Nanobody substitutions against a primase C-terminal domain-containing protein

The target is a primase C-terminal domain-containing protein from Enterobacteriaceae.

Target sequence: KKEVRKSIVAEGRNTALFDNLRFYAYSIIFKYQKNDDFCGFMSALEEEAENINDSFEDQLSFKEINHTIRSISSWVWGTFDSDTFSEIQSNRAKK

Starting nanobody, numbered sequentially along the chain: EVQLVESGGGLVQAGGSLRLSCVASGIDVSKRTMAWYRQPPGNERDWVATIRVISTDYADSVKGRFTVSRDNAKNTLYLQMNSLEPEDTATYYCWDRRSDIWGQGTLVTVSS

Modelled complex:
């Protein structure tokens, strides 16, 4: 099993982390927002980011992951609420 | 091969301070969730603190007195212990979550 360590490989893992964590955040946001539990949301994202990183043979540094977690958590928390979430799902079902 | 080696333990009077070190090899501490545990004489290991990607969490008994930090350049995890109490007497261990590897421990004795 061969491990490749280059900046290009690191960017690929950053993109994979961002995409997977973003979709995970979408899947859980309603659960935490209904209780106004941003701390719990952050903790859940932190745990999932660690699980995603564990799947990489050459892990990302916590500095790299921290930026992604904070970016996703802030944006998703600020953008979503239960009414907006329901409206988004309804619009996707019409397509 | 993962190895964790703790150091910095010793005898200190109540109210004093110590900094414990955990030097790692075979892992990169900048990429790992790691923790400190302690085992008081004749008792089981108790959780002390965990340092993760963003959060650092502490047992209630040490909050405000103990601080965990990393020095990535030295591949080392630290436990700064201030305002030590006799109840802090224990063998202190560092632990790497991913590998489930423990260090050998370093003894801290706090005298009254």
């Amino acid at each position: 099993k061969k491990e490749v360590r280059k900046s290009i490989v690191a960017e690929g893992r950053n993109t994979a982390l961002f995409d997977n964590l973003r979709f995970y955040a979408y899947s859980i946001i309603f659960k935490y927002q209904k209780n106004d539990d941003f701390c719990g949301f952050m903790s859940a994202l932190e745990e999932e980011a660690e699980n995603i990183n564990d799947s990489f043979e050459d892990q990302l540094s916590f500095k790299e992951i921290n930026h992604t977690i904070r970016s996703i958590s802030s944006w998703v928390w600020g953008t979503f609420d239960s009414d907006t979430f329901s409206e988004i799902q309804s619009n996707r079902a019409k397509k | 091969e993962v190895q964790l080696v703790e150091s910095g333990g010793g005898l200190v009077q109540a109210g004093g301070s110590l900094r414990l070190s955990c030097v790692a090899s075979g892992i990169d501490v900048s990429k790992r969730t790691m923790a400190w545990y302690r085992q008081p004489p004749g008792n089981e290991r108790d959780w002390v603190a965990t340092i993760r990607v963003i959060s650092t969490d502490y047992a209630d008994s040490v909050k405000g007195r103990f601080t965990v930090s990393r020095d990535n350049a030295k591949n080392t995890l630290y436990l700064q212990m201030n305002s030590l109490e006799p109840e802090d007497t224990a063998t202190y261990y560092c632990w790497d979550r991913r590998s489930d590897i423990w260090g050998q421990g370093t003894l801290v004795t706090v005298s009254s």

All structures and outcomes described here are computed predictions, and none comes from an experiment.

1. The first mutant changes R to K at position 52, in the binder's CDR2, where arginine lies against target E46 and forms a salt bridge with E50. The starting design is predicted to be roughly matched as a binder, and it remains the working design. Lysine keeps the E46 contact without the bridge, which suggests that this ion pair is dispensable.

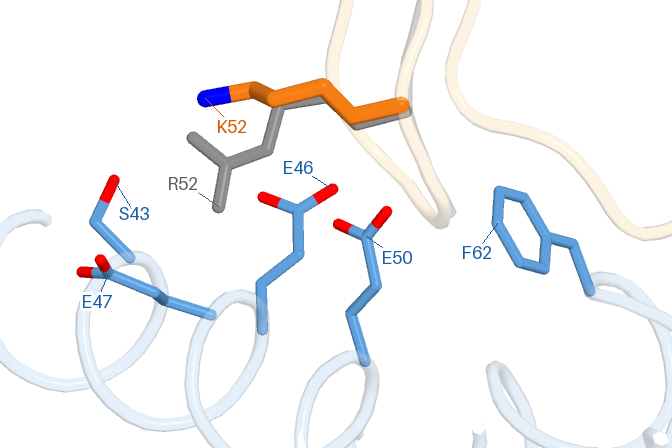
R to K at position 52 near target E46 and E50, with the old side chain gray, the new one orange and target residues blue. Dashes in these pictures mark polar contacts in a single prediction; only those that persist from model to model count as bonds in the text.

2. Two substitutions come together: S to F at position 30 in CDR1, and R to Y at position 97 in CDR3. S30 shares a backbone hydrogen bond with target F62, while R97 pairs with E50 and D54. Against the working design, the mutant is predicted to bind far more weakly, and it is dropped. No reliable binding arrangement emerges. Removing a positive charge from two carboxylates is a plausible cause, but the added bulk at position 30 may also matter.

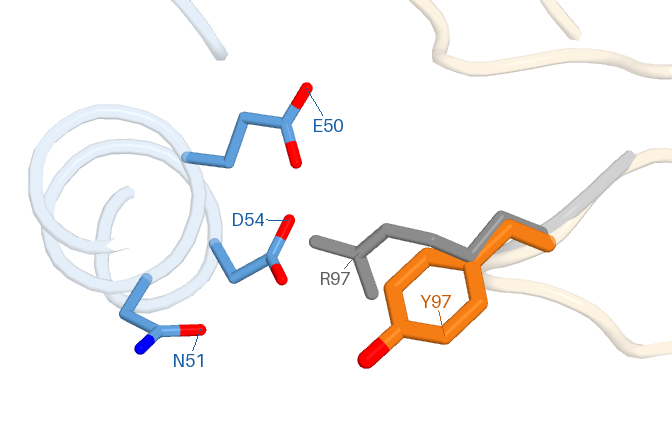
R to Y at position 97, superposed on the working design's pose, with target E50, N51 and D54.

3. In CDR1, K changes to Q at position 31 and R to T at position 32. K31 forms a salt bridge with target D58, hydrogen-bonds to the Q59 backbone and lies along Q59, L60 and S61; R32 only grazes F62. With this pair, the predicted hold on the target tightens, and the mutant becomes the working design. Q31 rests on S61 and hydrogen-bonds to the F62 backbone, while T32 stays peripheral. Binder S30 loses its bond to F62, and R97 gains one to target N51. A neutral amide may suit this exposed backbone, although neither substitution can be credited alone.

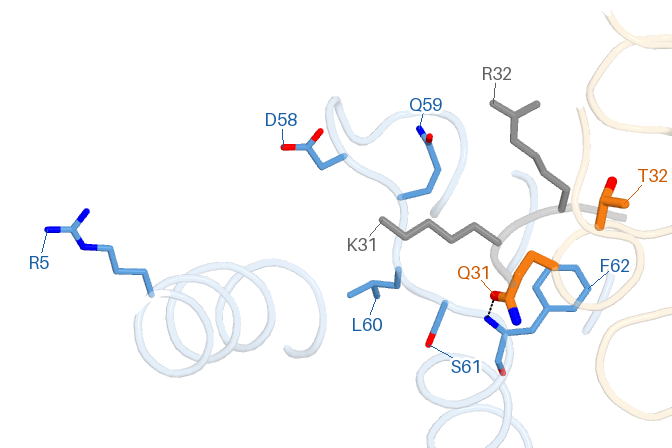
K to Q at position 31 and R to T at position 32, with target D58, Q59, L60, S61 and F62.

4. The next substitution is S to G at position 55 in CDR2, where serine hydrogen-bonds to target E46 through both backbone and side chain. The prediction marks a large step backward, so serine stays. The mutant cannot be placed on the target with confidence. Glycine could still offer the backbone bond, but it has no side chain to set against the helix and may leave the loop too flexible.

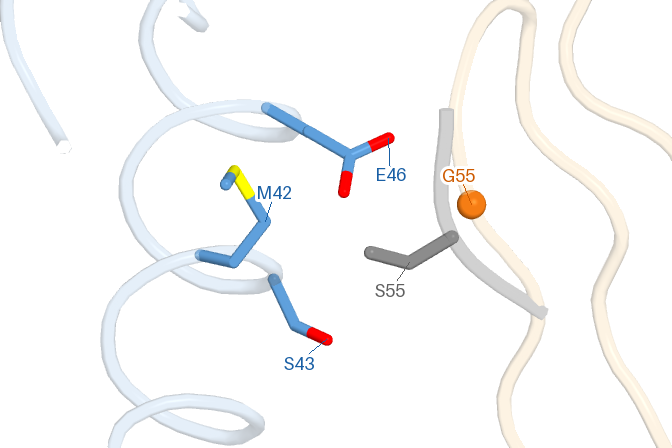
S to G at position 55, superposed on the working design's pose, with target M42, S43 and E46.

5. At the end of CDR2, D changes to T at position 57. In the working design this aspartate hydrogen-bonds to target S43. Predicted binding is much lower, and the mutant is set aside. It has no dependable modelled complex. Threonine may be a poorer partner for the serine hydroxyl, though one hydrogen bond hardly explains so large an effect.

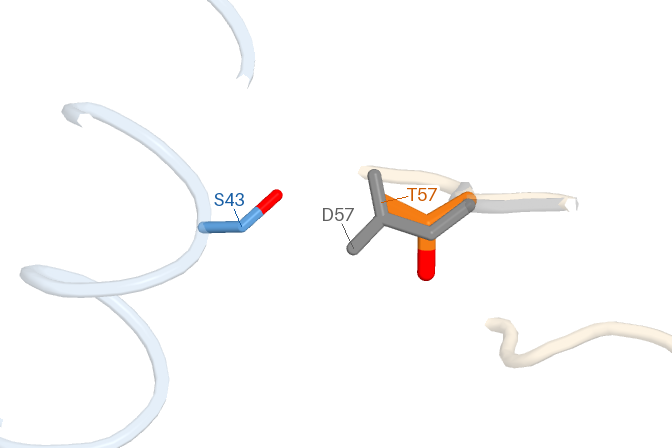
D to T at position 57, superposed on the working design's pose, with target S43.

6. This mutant combines I to H at position 54 with R to Y at position 97. I54 lies against target E46, N66, I69 and R70, and its backbone bonds to E46; R97 engages E50, N51 and D54. The working design is predicted to be the better binder by a wide margin and is retained. The mutant's placement is uncertain. A polar ring may fit the I69 surface poorly, and tyrosine cannot form salt bridges, but the two effects are inseparable.

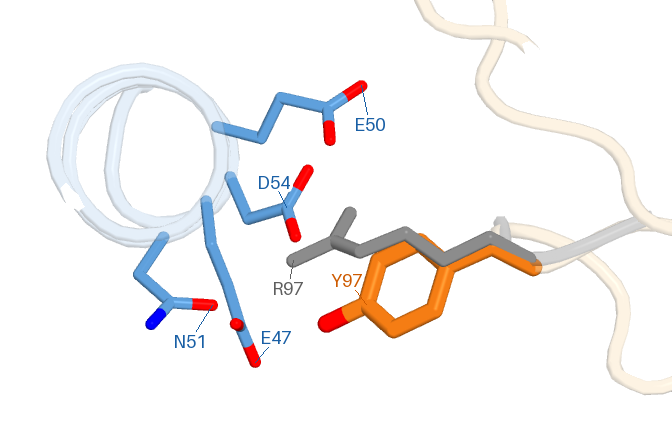
R to Y at position 97, superposed on the working design's pose, with target E47, E50, N51 and D54.

7. All three binder loops change: T to W at position 33, I to L at position 54, R to Y at position 97 and R to P at position 98. T33 hydrogen-bonds to target E50, and I54 lies on the helix bearing I69. Both arginines pair with D54, with R97 also bridging to E50 and R98 resting on Q59. The mutant is expected to bind far more weakly than the working design and is discarded. No credible complex is found. Losing both charges opposite an acidic patch probably contributes, as might tryptophan's bulk or proline's constrained backbone.

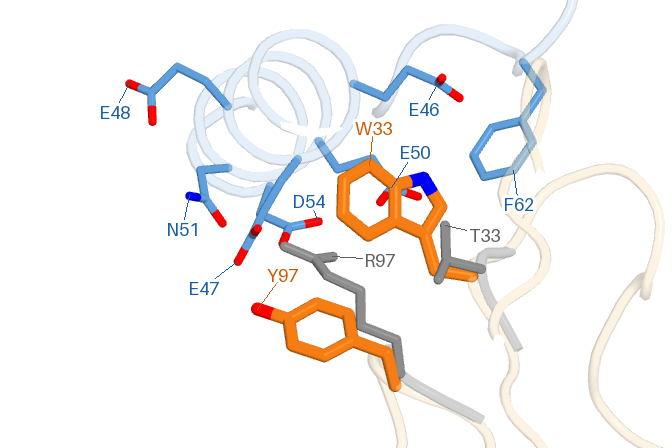
T to W at position 33 and R to Y at position 97, superposed on the working design's pose, with target E46, E50, N51, D54 and F62.

8. Within CDR2, R changes to F at position 52 and D to L at position 57. R52 currently lies against target E46, and D57 bonds to S43. The modelled hold loosens greatly, and neither substitution is kept. The structure is too uncertain to assign contacts. Both new side chains are hydrophobic and would face polar groups, so either could be responsible.

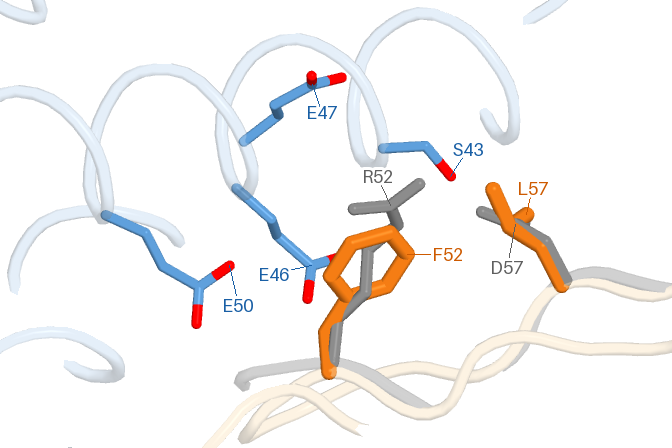
R to F at position 52 and D to L at position 57, superposed on the working design's pose, with target S43, E46, E47 and E50.

9. Two neighboring binder residues change, V to L at position 53 and I to L at position 54. V53 sits among target E50, F62, I65, N66 and I69, with I54 beside it on E46, N66, I69 and R70. The computed result is a major setback, and the working design stands. Both backbone bonds to E46 survive, and L54 keeps its neighbors and adds M42, but L53 packs only against F62. The binder's Q31 contact with S61 and R98 bridge to D54 also disappear. This pattern suggests that leucine, which branches one carbon farther out than valine, fits position 53 poorly, although it is not tested alone.

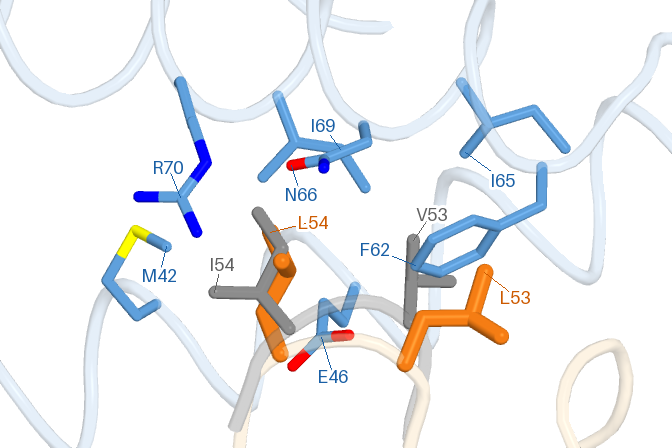
V to L at position 53 and I to L at position 54, with target M42, E46, F62, I65, N66, I69 and R70.

10. Position 55 changes from S to F, replacing the hydroxyl that bonds to target E46. Predicted binding is higher, and this mutant becomes the working design. F55 preserves the backbone bond to E46 and spreads its ring over M42, S43 and E46, while binder R52 regains its bridge to E50. Covering this stretch of helix appears to be worth more than the hydroxyl's bond. The earlier glycine result therefore more likely reflects lost bulk or added flexibility.

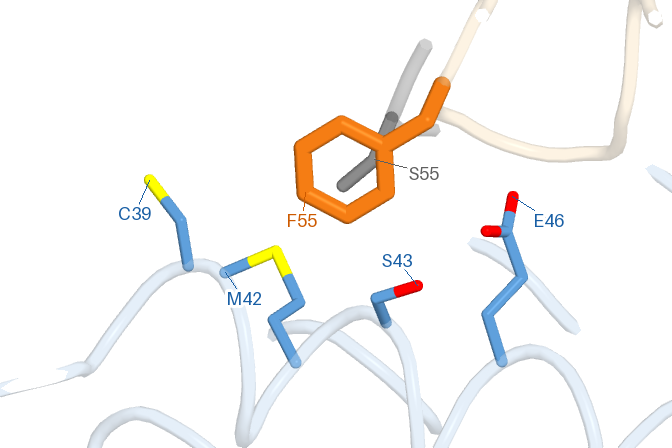
S to F at position 55, with target C39, M42, S43 and E46.

11. The substitution is V to I at position 53, where valine now contacts target E46, E50, F62, I65, N66 and I69. The mutant is predicted to be about equal to the working design, which keeps valine. Isoleucine touches the same residues and retains the backbone bond to E46. It shares valine's branching at the beta carbon, and the site seems to accept the extra carbon with little gain or cost.

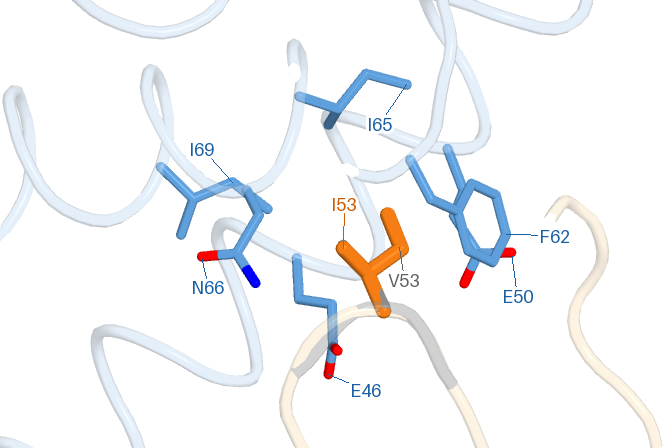
V to I at position 53, with target E46, E50, F62, I65, N66 and I69.

12. This mutant carries S to G at position 30, V to D at position 53, F to G at position 55 and R to D at position 98. S30 only brushes target F62, V53 occupies the site around F62, I65 and I69, F55 covers M42, and R98 pairs with D54. Predicted binding is far weaker than the working design's, and the mutant is dropped. It yields no trustworthy pose. Likely liabilities include a carboxylate among nonpolar residues, another facing D54, and the missing ring at position 55.

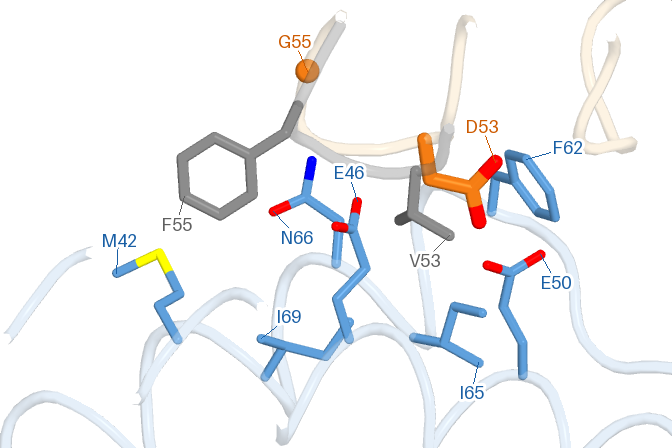
V to D at position 53 and F to G at position 55, superposed on the working design's pose, with target M42, E46, E50, F62, I65 and I69.

13. The substitutions are S to G at position 30, T back to R at position 32, R to K at position 52 and V to I at position 53. Binder S30 and T32 scarcely reach target F62, R52 bridges to E46 and E50, and V53 lies in its largely nonpolar site. The predicted hold tightens, and all four enter the working design. G30 and R32 remain marginal, K52 keeps only the E46 bridge, and I53 has valine's contacts. These contacts do not explain the gain. Since K52 and I53 are each about neutral in earlier backgrounds, the cause may lie in CDR1 conformation or in the combination.

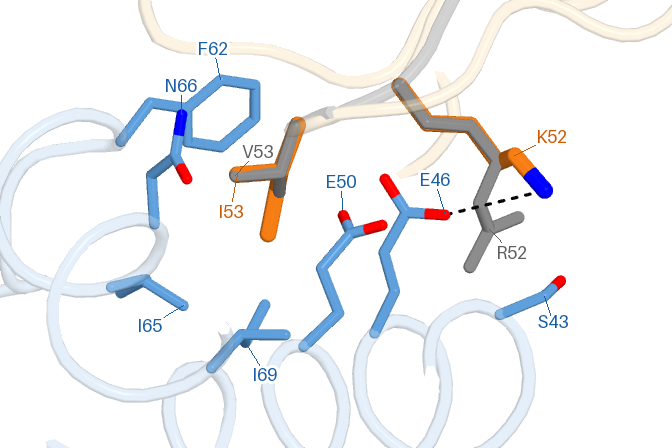
R to K at position 52 and V to I at position 53, with target S43, E46, E50, F62, I65, N66 and I69.

14. In CDR1, R changes to G at position 32, a residue with only slight contact to target F62. The prediction shows a large step backward, and arginine is retained. G32 is equally marginal, and the only contact lost is between binder I53 and target E50, too little to explain the result. Since earlier working designs carry threonine here, the loop may need a residue less flexible than glycine more than it needs arginine itself.

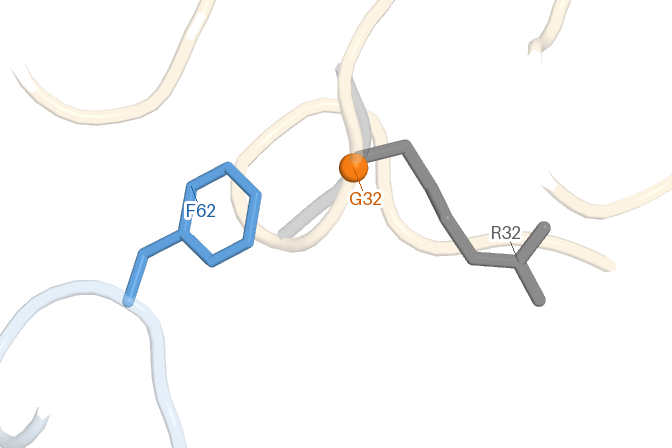
R to G at position 32, with target F62.

15. CDR2 receives I to L at position 53 and F to L at position 55. I53 contacts target E46, E50, F62, I65, N66 and I69, while F55 covers M42, S43 and E46. Computed binding is much lower, and the working design is unchanged. L55 keeps the ring's partners and adds C39, but L53 packs only on F62 and I65. Binder K52 gains a bond to S43, while Q31 loses its contact with S61 and R98 its bond to Q59. The sparse packing echoes mutant 9 and again points to leucine at position 53, though a cost at position 55 cannot be excluded.

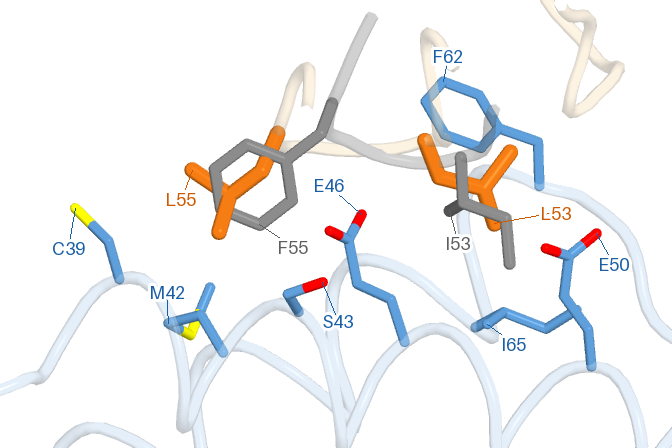
I to L at position 53 and F to L at position 55, with target C39, M42, S43, E46, E50, F62 and I65.

16. Here I changes to H at position 53 and R to K at position 98. I53 nestles against target F62, I65 and I69; R98 pairs with D54 and both rests on and hydrogen-bonds to Q59. The working design is predicted to remain much the better binder and is kept. The mutant has no well-defined position on the target. Lysine conserves the charge, so the flat, polar histidine is the likelier problem, but the pair does not establish this.

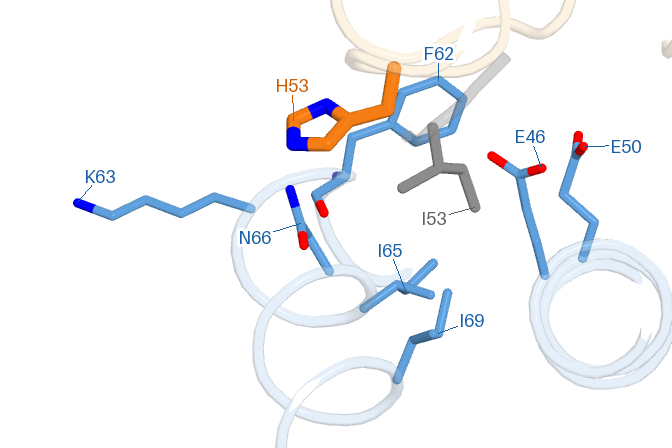
I to H at position 53, superposed on the working design's pose, with target E46, E50, F62, I65, N66 and I69.

17. In CDR3, R changes to L at position 98, replacing the side chain that engages target D54 and Q59. The mutant is predicted to bind more weakly than the working design and is not adopted. L98 still rests on Q59, and binder T33 gains packing against E50, but the salt bridge and hydrogen bond at position 98 are gone. Arginine's charged tip thus appears to supply something that nonpolar contact does not replace.

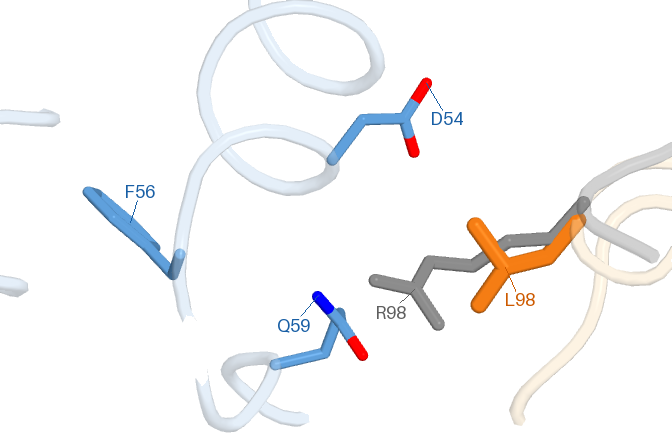
R to L at position 98, with target D54, F56 and Q59.

The best design overall is mutant 13, which has a confidently modelled interface and is predicted to bind far better than the start. It differs from the start by G30, Q31, K52, I53 and F55.

Final sequence: EVQLVESGGGLVQAGGSLRLSCVASGIDVGQRTMAWYRQPPGNERDWVATIKIIFTDYADSVKGRFTVSRDNAKNTLYLQMNSLEPEDTATYYCWDRRSDIWGQGTLVTVSS

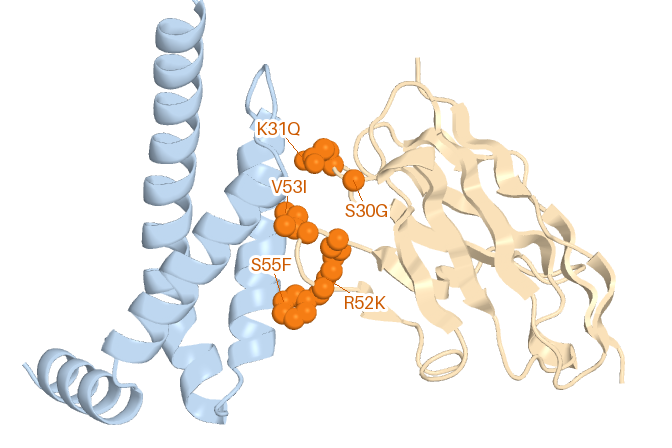
The final complex, with the target pale blue, the binder pale orange and the side chains that differ from the start as orange spheres.

The predictions favor a binder whose CDR2 backbone, at positions 53 to 55, hydrogen-bonds to target E46 while its side chains cover the neighboring helices. Position 53 suits valine or isoleucine against target F62, I65 and I69. Isoleucine at 54 lies along N66, I69 and R70, and phenylalanine at 55, the only substitution to improve predicted binding by itself, covers M42 and S43.

Around this core, the predictions favor polar and positive partners for the target's acidic face: lysine or arginine at 52 beside E46, threonine at 33 for E50, arginine at 97 for E50 and D54, and arginine at 98 for D54 and Q59. Glutamine at 31 can meet the F62 backbone, and aspartate at 57 is best retained.

The predictions argue directly against glycine at 32 or 55, threonine at 57 and leucine at 98. Leucine, histidine or aspartate at 53 and tyrosine at 97 also appear best avoided, with the reservation that each is seen only alongside other substitutions.